The target is an ArnR1-like winged helix-turn-helix domain-containing protein from Archaea.

Target sequence: MGRVAVRIRAPFGELLVEGESAEELLELLRGMPPQFMGEVASLISAKLAPPIKLKLQGIVEYTTEGPILVTGKDVTHYEAIGIILYASEGKACAPSKISRLLEASGIKSMVPARLNEMAKKGWVYKPDPAKGEWKLTVQGKRWIEETVIPKLQGE

Starting minibinder sequence: DYYVSYDVVTPSGRRVSVTAYLDPSGDGEEQVAIRLSGLSAAKSEDLLEAIEEAVDALARALRR

This is the structural model for those sequences.
Amino acid sequence: MGRVAVRIRAPFGELLVEGESAEELLELLRGMPPQFMGEVASLISAKLAPPIKLKLQGIVEYTTEGPILVTGKDVTHYEAIGIILYASEGKACAPSKISRLLEASGIKSMVPARLNEMAKKGWVYKPDPAKGEWKLTVQGKRWIEETVIPKLQGE
Amino acid sequence: DYYVSYDVVTPSGRRVSVTAYLDPSGDGEEQVAIRLSGLSAAKSEDLLEAIEEAVDALARALRR
């Protein structure tokens, strides 16, 4: 004990600044210009695999209600549901929440029927059978990352 | 549970560590943590250059 640190949250993860005293920590922080975090995020985005939020740029916008689709390209209801689940960062979602996010995205879908169809394809599952919540399988995540996202970001 | 880290010391003596956290369980989001420490004053140019060097090295390591 005796070490002092501050953790600064950022889109890529975090910046941890450490020192042996508050005075040392303040000196380190004073050396950081206002755009420092943005420049660091740009370096990480350019050279490392970006976080999910950066992968979805131009496809999804995050609101206080959750992720909504903002792409101008056509999507199937399966693709839209898959993107919502992917953007939910591993949280299982109920069909009613998925429907609400899709409606905010301008899409009406029979979400429970689509989820059951996607389950037959091996793309989604219920992590707790007693709850009515769904998440992507590993195969579903691959489908979104390797097929759907490139389609929506390409021409 | 897994991570890959690279350390760089700036010309001004500031230590920079860039760590990528890899989550093989799949429950969490993969993250990049940058750790800054040191006893000397540092200019922002030195820090960014060191971070870029560490990020480059980390990117090469992760592609293997």

All structures and outcomes here are computed, and none has been confirmed by experiment.

## Trial 1

The binder's Val32, in strand 3, packs against target Phe12 and Ile44. In its helix, Glu52 touches target Leu43 and forms a salt bridge with Lys47, while Leu62 grazes target Leu48. How does Val32Ile + Glu52Arg + Leu62Arg affect the bound state?

Result: Its predicted stability is about the same, so the starting design remains the incumbent, the best so far. Ile32 adds target Leu48, Arg52 loses the salt bridge, and Arg62 has no lasting contact. Gains and losses may cancel.

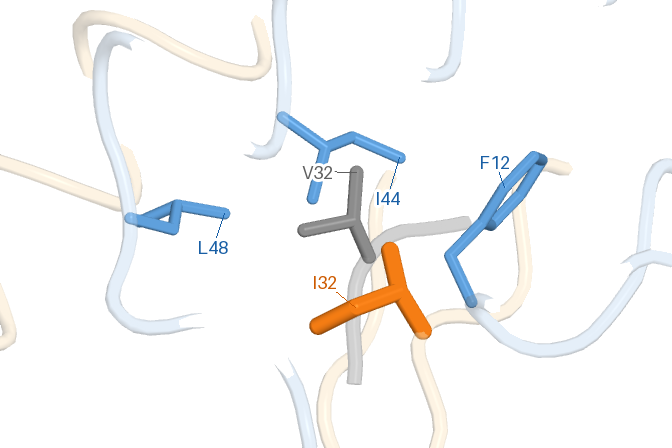
Val32Ile with target Phe12, Ile44 and Leu48; close-ups show the old side chain gray, the new one orange and target residues blue. Dashes in these pictures mark polar contacts in a single prediction; the text follows the consensus of the predictions, so the two can differ.

## Trial 2

Arg64, the binder's last residue, has no lasting target contact. Does binding get worse or better with Arg64Gln?

Result: Most likely neither, and the incumbent stays. Gln64 is equally detached, which probably explains the indifference, although binder Val32 loses its packing against target Phe12.

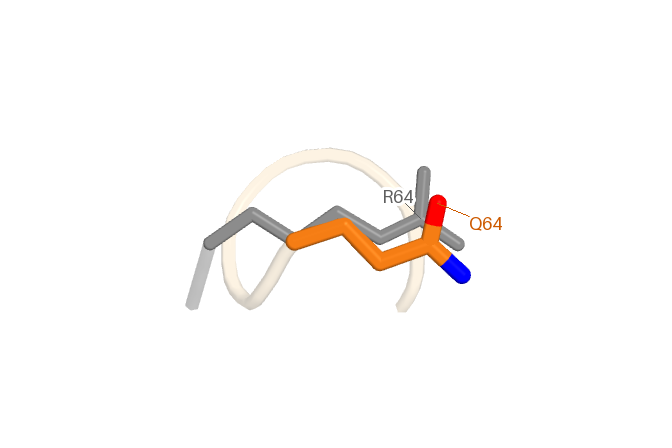
Arg64Gln, with the old binder laid onto the new pose and no target residue near enough to draw.

## Trial 3

In the binder's strand 3, Gln31 touches target Gly13, and Leu36 packs against target Leu15 while making backbone hydrogen bonds to Leu16 and Glu18. Binder Ala42, in a loop, has no lasting contact. Would Gln31Val + Leu36Arg + Ala42Gln be a gain or a loss for binding?

Result: A predicted loss, with no reliable placement of the binder. A charged arginine against greasy target Leu15 is a plausible cause, but it is not tested alone.

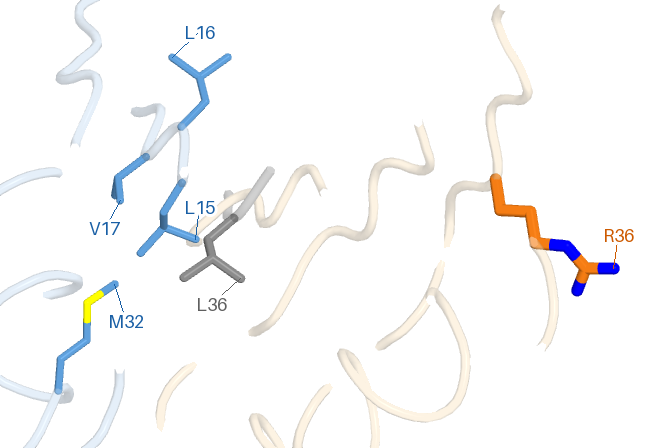
Leu36Arg laid onto the earlier pose, with target Leu15, Leu16, Val17 and Met32.

## Trial 4

The binder's Val32 lies against target Phe12 and Ile44, and its helix residues Leu47 and Ile51 against target Phe36. Is Val32Phe + Leu47Trp + Ile51Phe harmful or helpful to the complex?

Result: Harmful, by prediction, and the pose becomes uncertain. Three larger aromatics may overfill the hydrophobic interface.

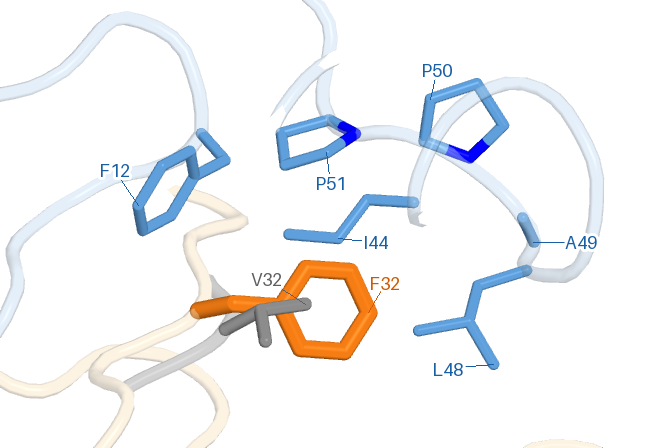
Val32Phe with target Phe12, Ile44, Leu48, Ala49, Pro50 and Pro51.

## Trial 5

The binder's loop residue Ser40 has no lasting contact, and its helix residue Val55 packs against target Lys47 and Leu48. What does Ser40Arg + Val55Leu do to the bound state?

Result: It is predicted to be stabilised, and this variant becomes the incumbent. Leu55 packs against target Leu43, Ile44 and Lys47, while Arg40 brushes target Glu20 and Glu24. Longer hydrophobic reach and favorable charge could both contribute, though some packing against target Phe12 and Phe36 is lost elsewhere.

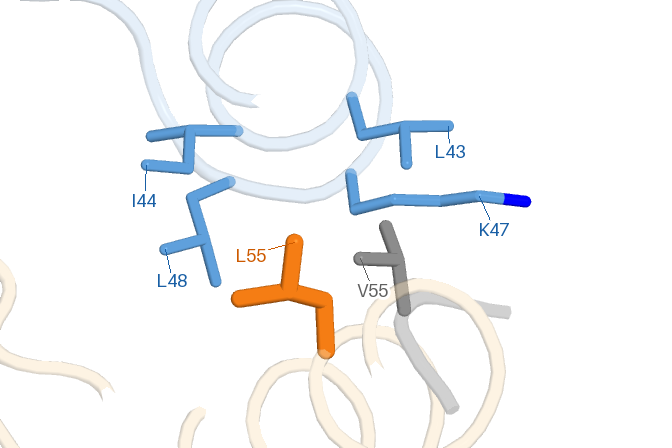
Val55Leu with target Leu43, Ile44, Lys47 and Leu48.

## Trial 6

Binder Glu52 packs against target Leu43 and Lys47 and forms a salt bridge with the lysine. Does Glu52Asp make binding worse or better?

Result: Better, most likely, and it is carried forward. Asp52 keeps Leu43 and the salt bridge, and adds packing against target Val138 and Lys141 and a bridge to Lys141. The shorter acid may sit better here, although the neutral outcome with Arg52 suggests that negative charge is not essential.

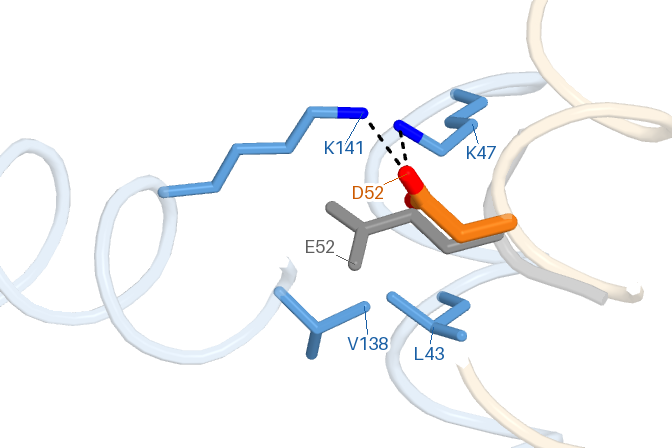
Glu52Asp with target Leu43, Lys47, Val138 and Lys141, the old binder laid onto the new pose.

## Trial 7

The binder's strand residue Ile34 packs against target Leu15. In its helix, Ser44 touches target Met32 and Phe36, and Glu49 touches target Thr137 and Val138, hydrogen bonding to the latter's backbone. Would Ile34Arg + Ser44Phe + Glu49Tyr bring a gain or a loss?

Result: A large predicted loss, leaving no dependable pose. Burying a charge at position 34 or crowding the snug site at 44 could each be responsible.

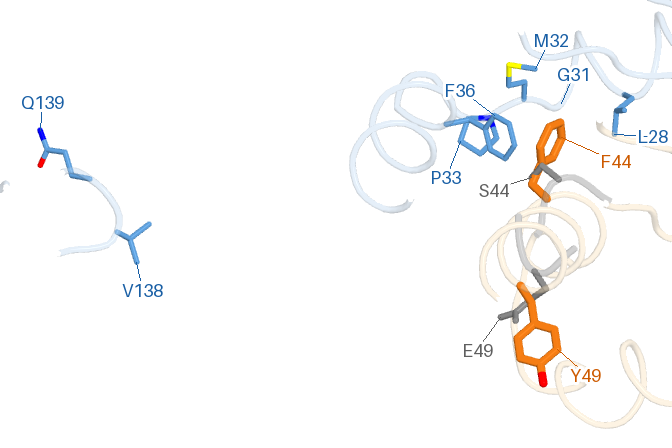
Ser44Phe and Glu49Tyr with target Leu28, Gly31, Met32, Pro33, Phe36, Val138 and Gln139.

## Trial 8

Along the binder's helix, Leu48 packs against target Phe36 and Glu39, Asp56 forms salt bridges with target Lys47 and Lys141, and Arg63 forms one with target Glu89. Does Leu48Trp + Asp56Trp + Arg63Phe harm or help the complex?

Result: The prediction is severe harm, and the binder cannot be placed with confidence. Aromatics cannot replace those charge pairs, and tryptophan may be too bulky at 48.

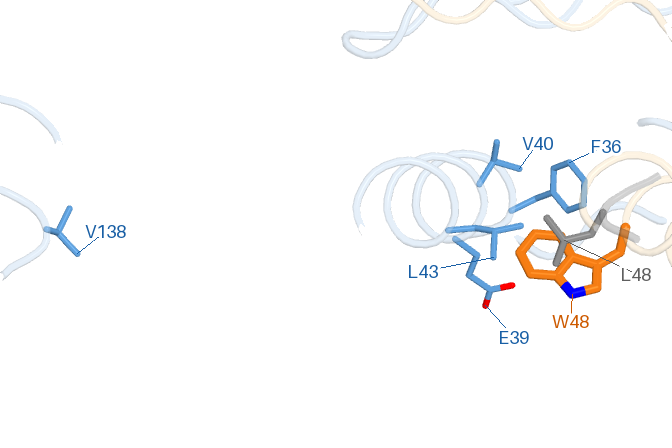
Leu48Trp with target Phe36, Glu39, Val40, Leu43 and Val138.

## Trial 9

The binder's loop residue Pro11 packs against target Tyr125 and Thr137, and its strand residue Ala33 grazes target Glu14. How does the bound state respond to Pro11Ser + Ala33Arg?

Result: It is stabilised in the prediction, giving a new incumbent. Arg33 packs against target Glu14, where opposite charges may help, though no salt bridge is seen. Ser11 lets go of the target and binder Glu49 loses Thr137 and Val138, so that patch seems dispensable.

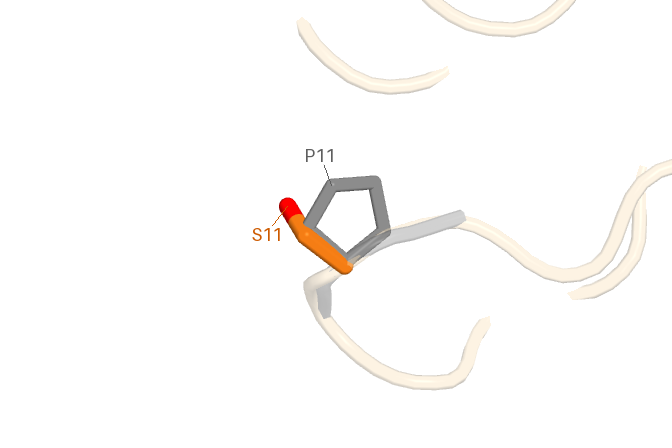
Pro11Ser, with the old binder laid onto the new pose and no target residue close enough to show.

## Trial 10

Binder Leu36 rests on target Leu15, and binder Leu55 on target Leu43, Ile44 and Lys47. Is binding worse or better with Leu36Ile + Leu55Glu?

Result: Much worse, most likely, with no trustworthy pose. Glutamate would put a charge against two hydrophobic side chains, although isoleucine's different branching could also matter.

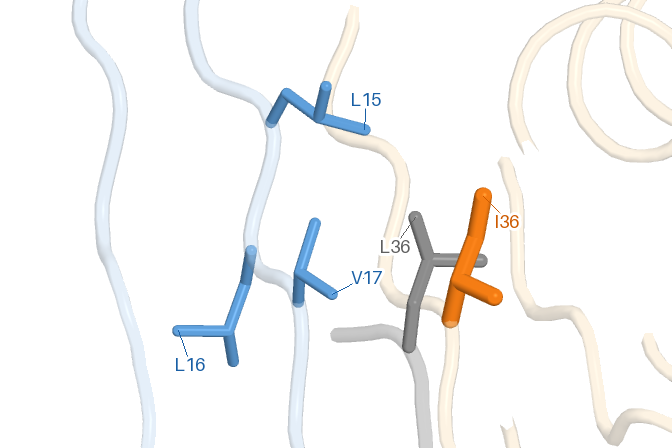
Leu36Ile with target Leu15, Leu16 and Val17.

## Trial 11

The binder's Leu36 touches target Leu15, its Leu48 touches target Phe36 and Glu39, and its Ala59 skims target Lys47 and Leu48. Is Leu36Arg + Leu48Tyr + Ala59Trp a gain or a loss?

Result: A large computed loss, and the binder's position is unresolved. Arginine at 36 and an aromatic at 48 each appear in a second losing variant, which suggests, without proving, that both sites prefer leucine.

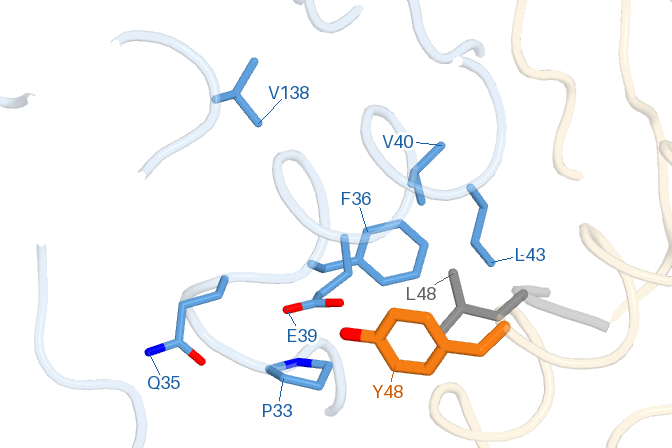
Leu48Tyr with target Pro33, Gln35, Phe36, Glu39, Val40, Leu43 and Val138.

## Trial 12

In the binder loop before the helix, Leu39 lightly touches target Val17, Glu18, Gly19, Glu24, Leu25 and Leu28, and Arg40 brushes target Glu24. Is Leu39Lys + Arg40Val harmful or helpful?

Result: Harmful, as modelled. Val40 packs against target Val17 and Glu24, with a backbone hydrogen bond to Glu24, but Lys39 only grazes Glu24. Leucine's light contacts may be worth more together than the new ones.

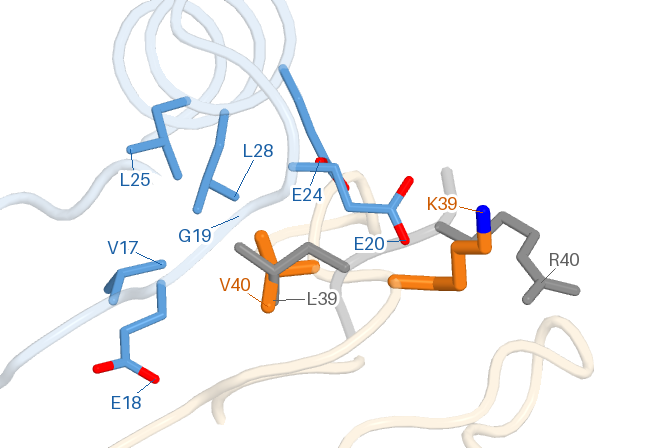
Leu39Lys and Arg40Val with target Val17, Glu18, Gly19, Glu20, Glu24, Leu25 and Leu28, the old binder laid onto the new pose.

## Trial 13

Pro24, in the binder's strand 2, makes no lasting target contact. What is the impact of Pro24Arg on the bound state?

Result: It is essentially unaltered in the prediction, and the incumbent stays. Arg24 finds no partner either, which probably explains why.

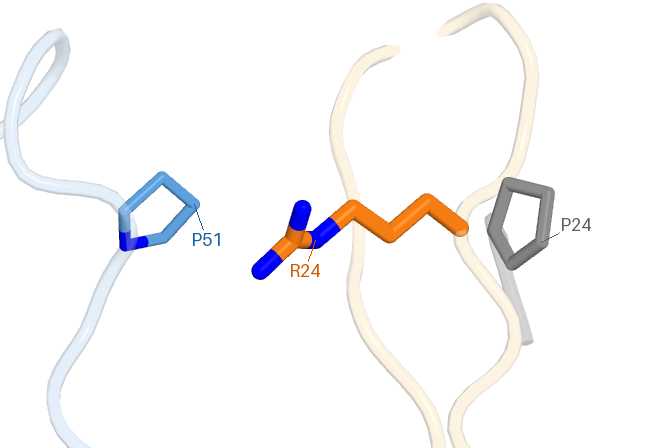
Pro24Arg with target Pro51, the old binder laid onto the new pose.

## Trial 14

The binder's Val32 packs against target Ile44, its Leu48 against target Phe36 and Glu39, and its Leu58 against target Leu48. Does binding worsen or improve with Val32Thr + Leu48Thr + Leu58Glu?

Result: It most likely worsens greatly. Thr32 and Glu58 keep the old contacts, while Thr48 barely reaches target Phe36, Glu39 and Leu43. Looser packing and polar groups against hydrophobic partners are likely costs, so a retained contact need not be a favorable one.

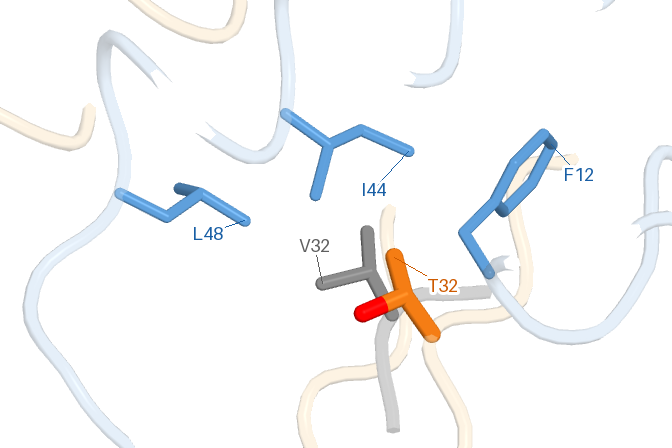
Val32Thr with target Phe12, Ile44 and Leu48, the old binder laid onto the new pose.

## Trial 15

The binder's terminal residues Asp1 and Arg64, and Ser25 in its strand 2, all lack lasting target contacts. Would Asp1Ser + Ser25Asp + Arg64Gln be a gain or a loss?

Result: A predicted gain, and all three are carried forward. None of the new residues engages the target, so contacts do not explain it. Arg64Gln alone was neutral in an earlier design.

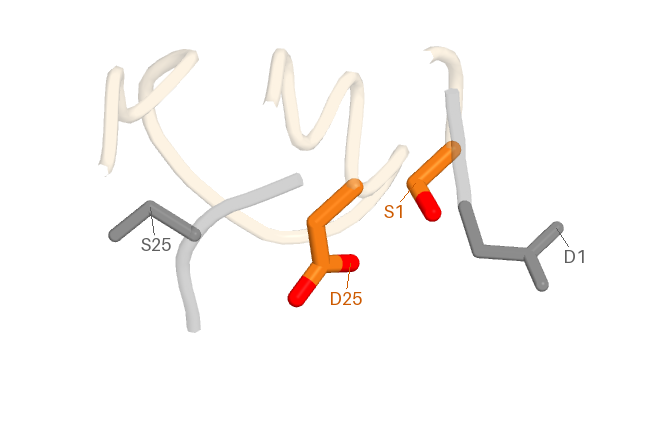
Asp1Ser and Ser25Asp, with no target residue near enough to draw.

## Trial 16

Binder Ile34 packs against target Leu15 and makes backbone hydrogen bonds to Glu14 and Leu16. Binder Asp52 touches target Leu43 and pairs with Lys47. Is Ile34Gln + Asp52Tyr harmful or helpful to the complex?

Result: Very harmful, by prediction, with no credible pose. Losing the salt bridge was tolerated in trial 1, so suspicion falls on polar Gln34 or the bulk of Tyr52.

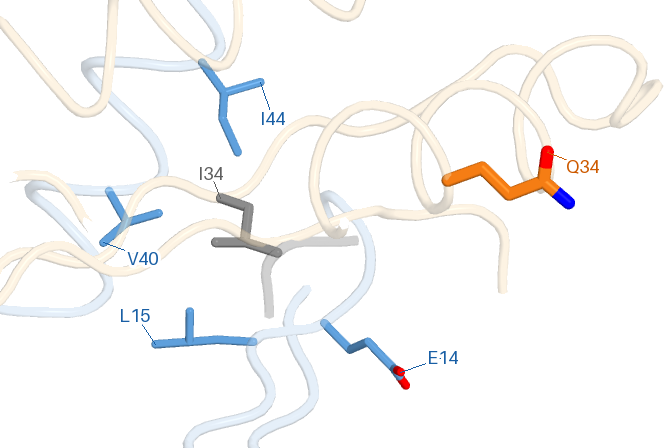
Ile34Gln laid onto the earlier pose, with target Glu14, Leu15, Val40 and Ile44.

## Trial 17

The binder's Pro24 has no lasting contact, its loop residue Gly38 grazes target Glu18, and its helix residue Leu62 grazes target Leu48. How does Pro24Arg + Gly38Asn + Leu62Ile affect the bound state?

Result: It is predicted to be stabilised, and this variant takes over as incumbent. Contacts at the three positions are unchanged, but binder Leu39 now packs against target Glu24. The loop may settle better, though no single substitution can take credit.

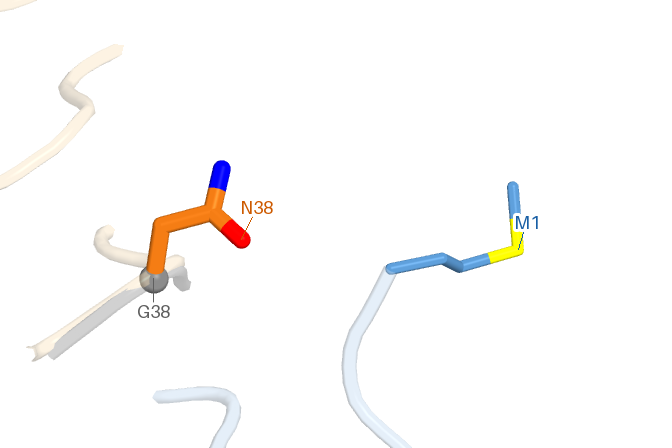
Gly38Asn with target Met1.

## Trial 18

In the binder's strand 3, Val32 packs against target Ile44 and Ser37 skims target Glu18. Does binding get worse or better with Val32Tyr + Ser37Asn?

Result: Worse, most likely. Asn37 still skims Glu18. Tyr32 adds packing against target Leu48 and Pro51 and a hydrogen bond to the backbone of Ala49, and binder Asp25 and Asp27 gain salt bridges to target Lys53. However, binder Leu58 loses target Leu48, so the ring may displace useful helix packing.

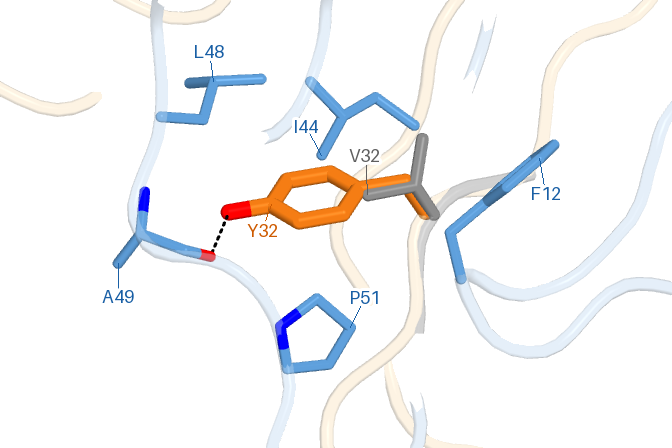
Val32Tyr with target Phe12, Ile44, Leu48, Ala49 and Pro51, the old binder laid onto the new pose.

## What the target wants

The best design is the incumbent from trial 17, which also carries the substitutions from trials 5, 6, 9 and 15. Its interface is confidently modelled, and it is predicted to bind far better than the start.

Final sequence: SYYVSYDVVTSSGRRVSVTAYLDRDGDGEEQVRIRLSNLRAAKSEDLLEAIDEALDALARAIRQ

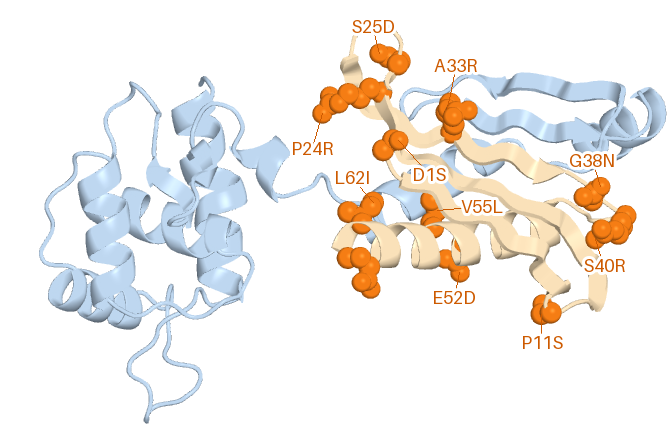
The final complex, with the target pale blue, the binder pale orange and side chains that differ from the start as orange spheres.

The predictions favor a binder strand whose positions 32, 34 and 36 pair through the backbone with target Phe12, Glu14, Leu16 and Glu18. These positions suit aliphatic side chains: Val32 against target Ile44, and Ile34 and Leu36 against target Leu15. Between them, binder Arg33 and Arg35 meet target Glu14 and Glu18. In the following loop, Leu39 covers target Val17 and Glu24.

On the binder's helix, the predictions favor a small Ser44 and aliphatic residues at 47, 48, 51, 55 and 58, covering target Leu28, Met32, Phe36, Val40, Leu43, Ile44 and Leu48. Binder Asp52 and Asp56 pair with target Lys47, and aspartate over glutamate at 52 is the only gain isolated to one substitution.

The predictions disfavor large aromatics and polar or charged replacements at the hydrophobic positions, although these were all tested in combination. Extra contacts alone are no assurance of better predicted binding.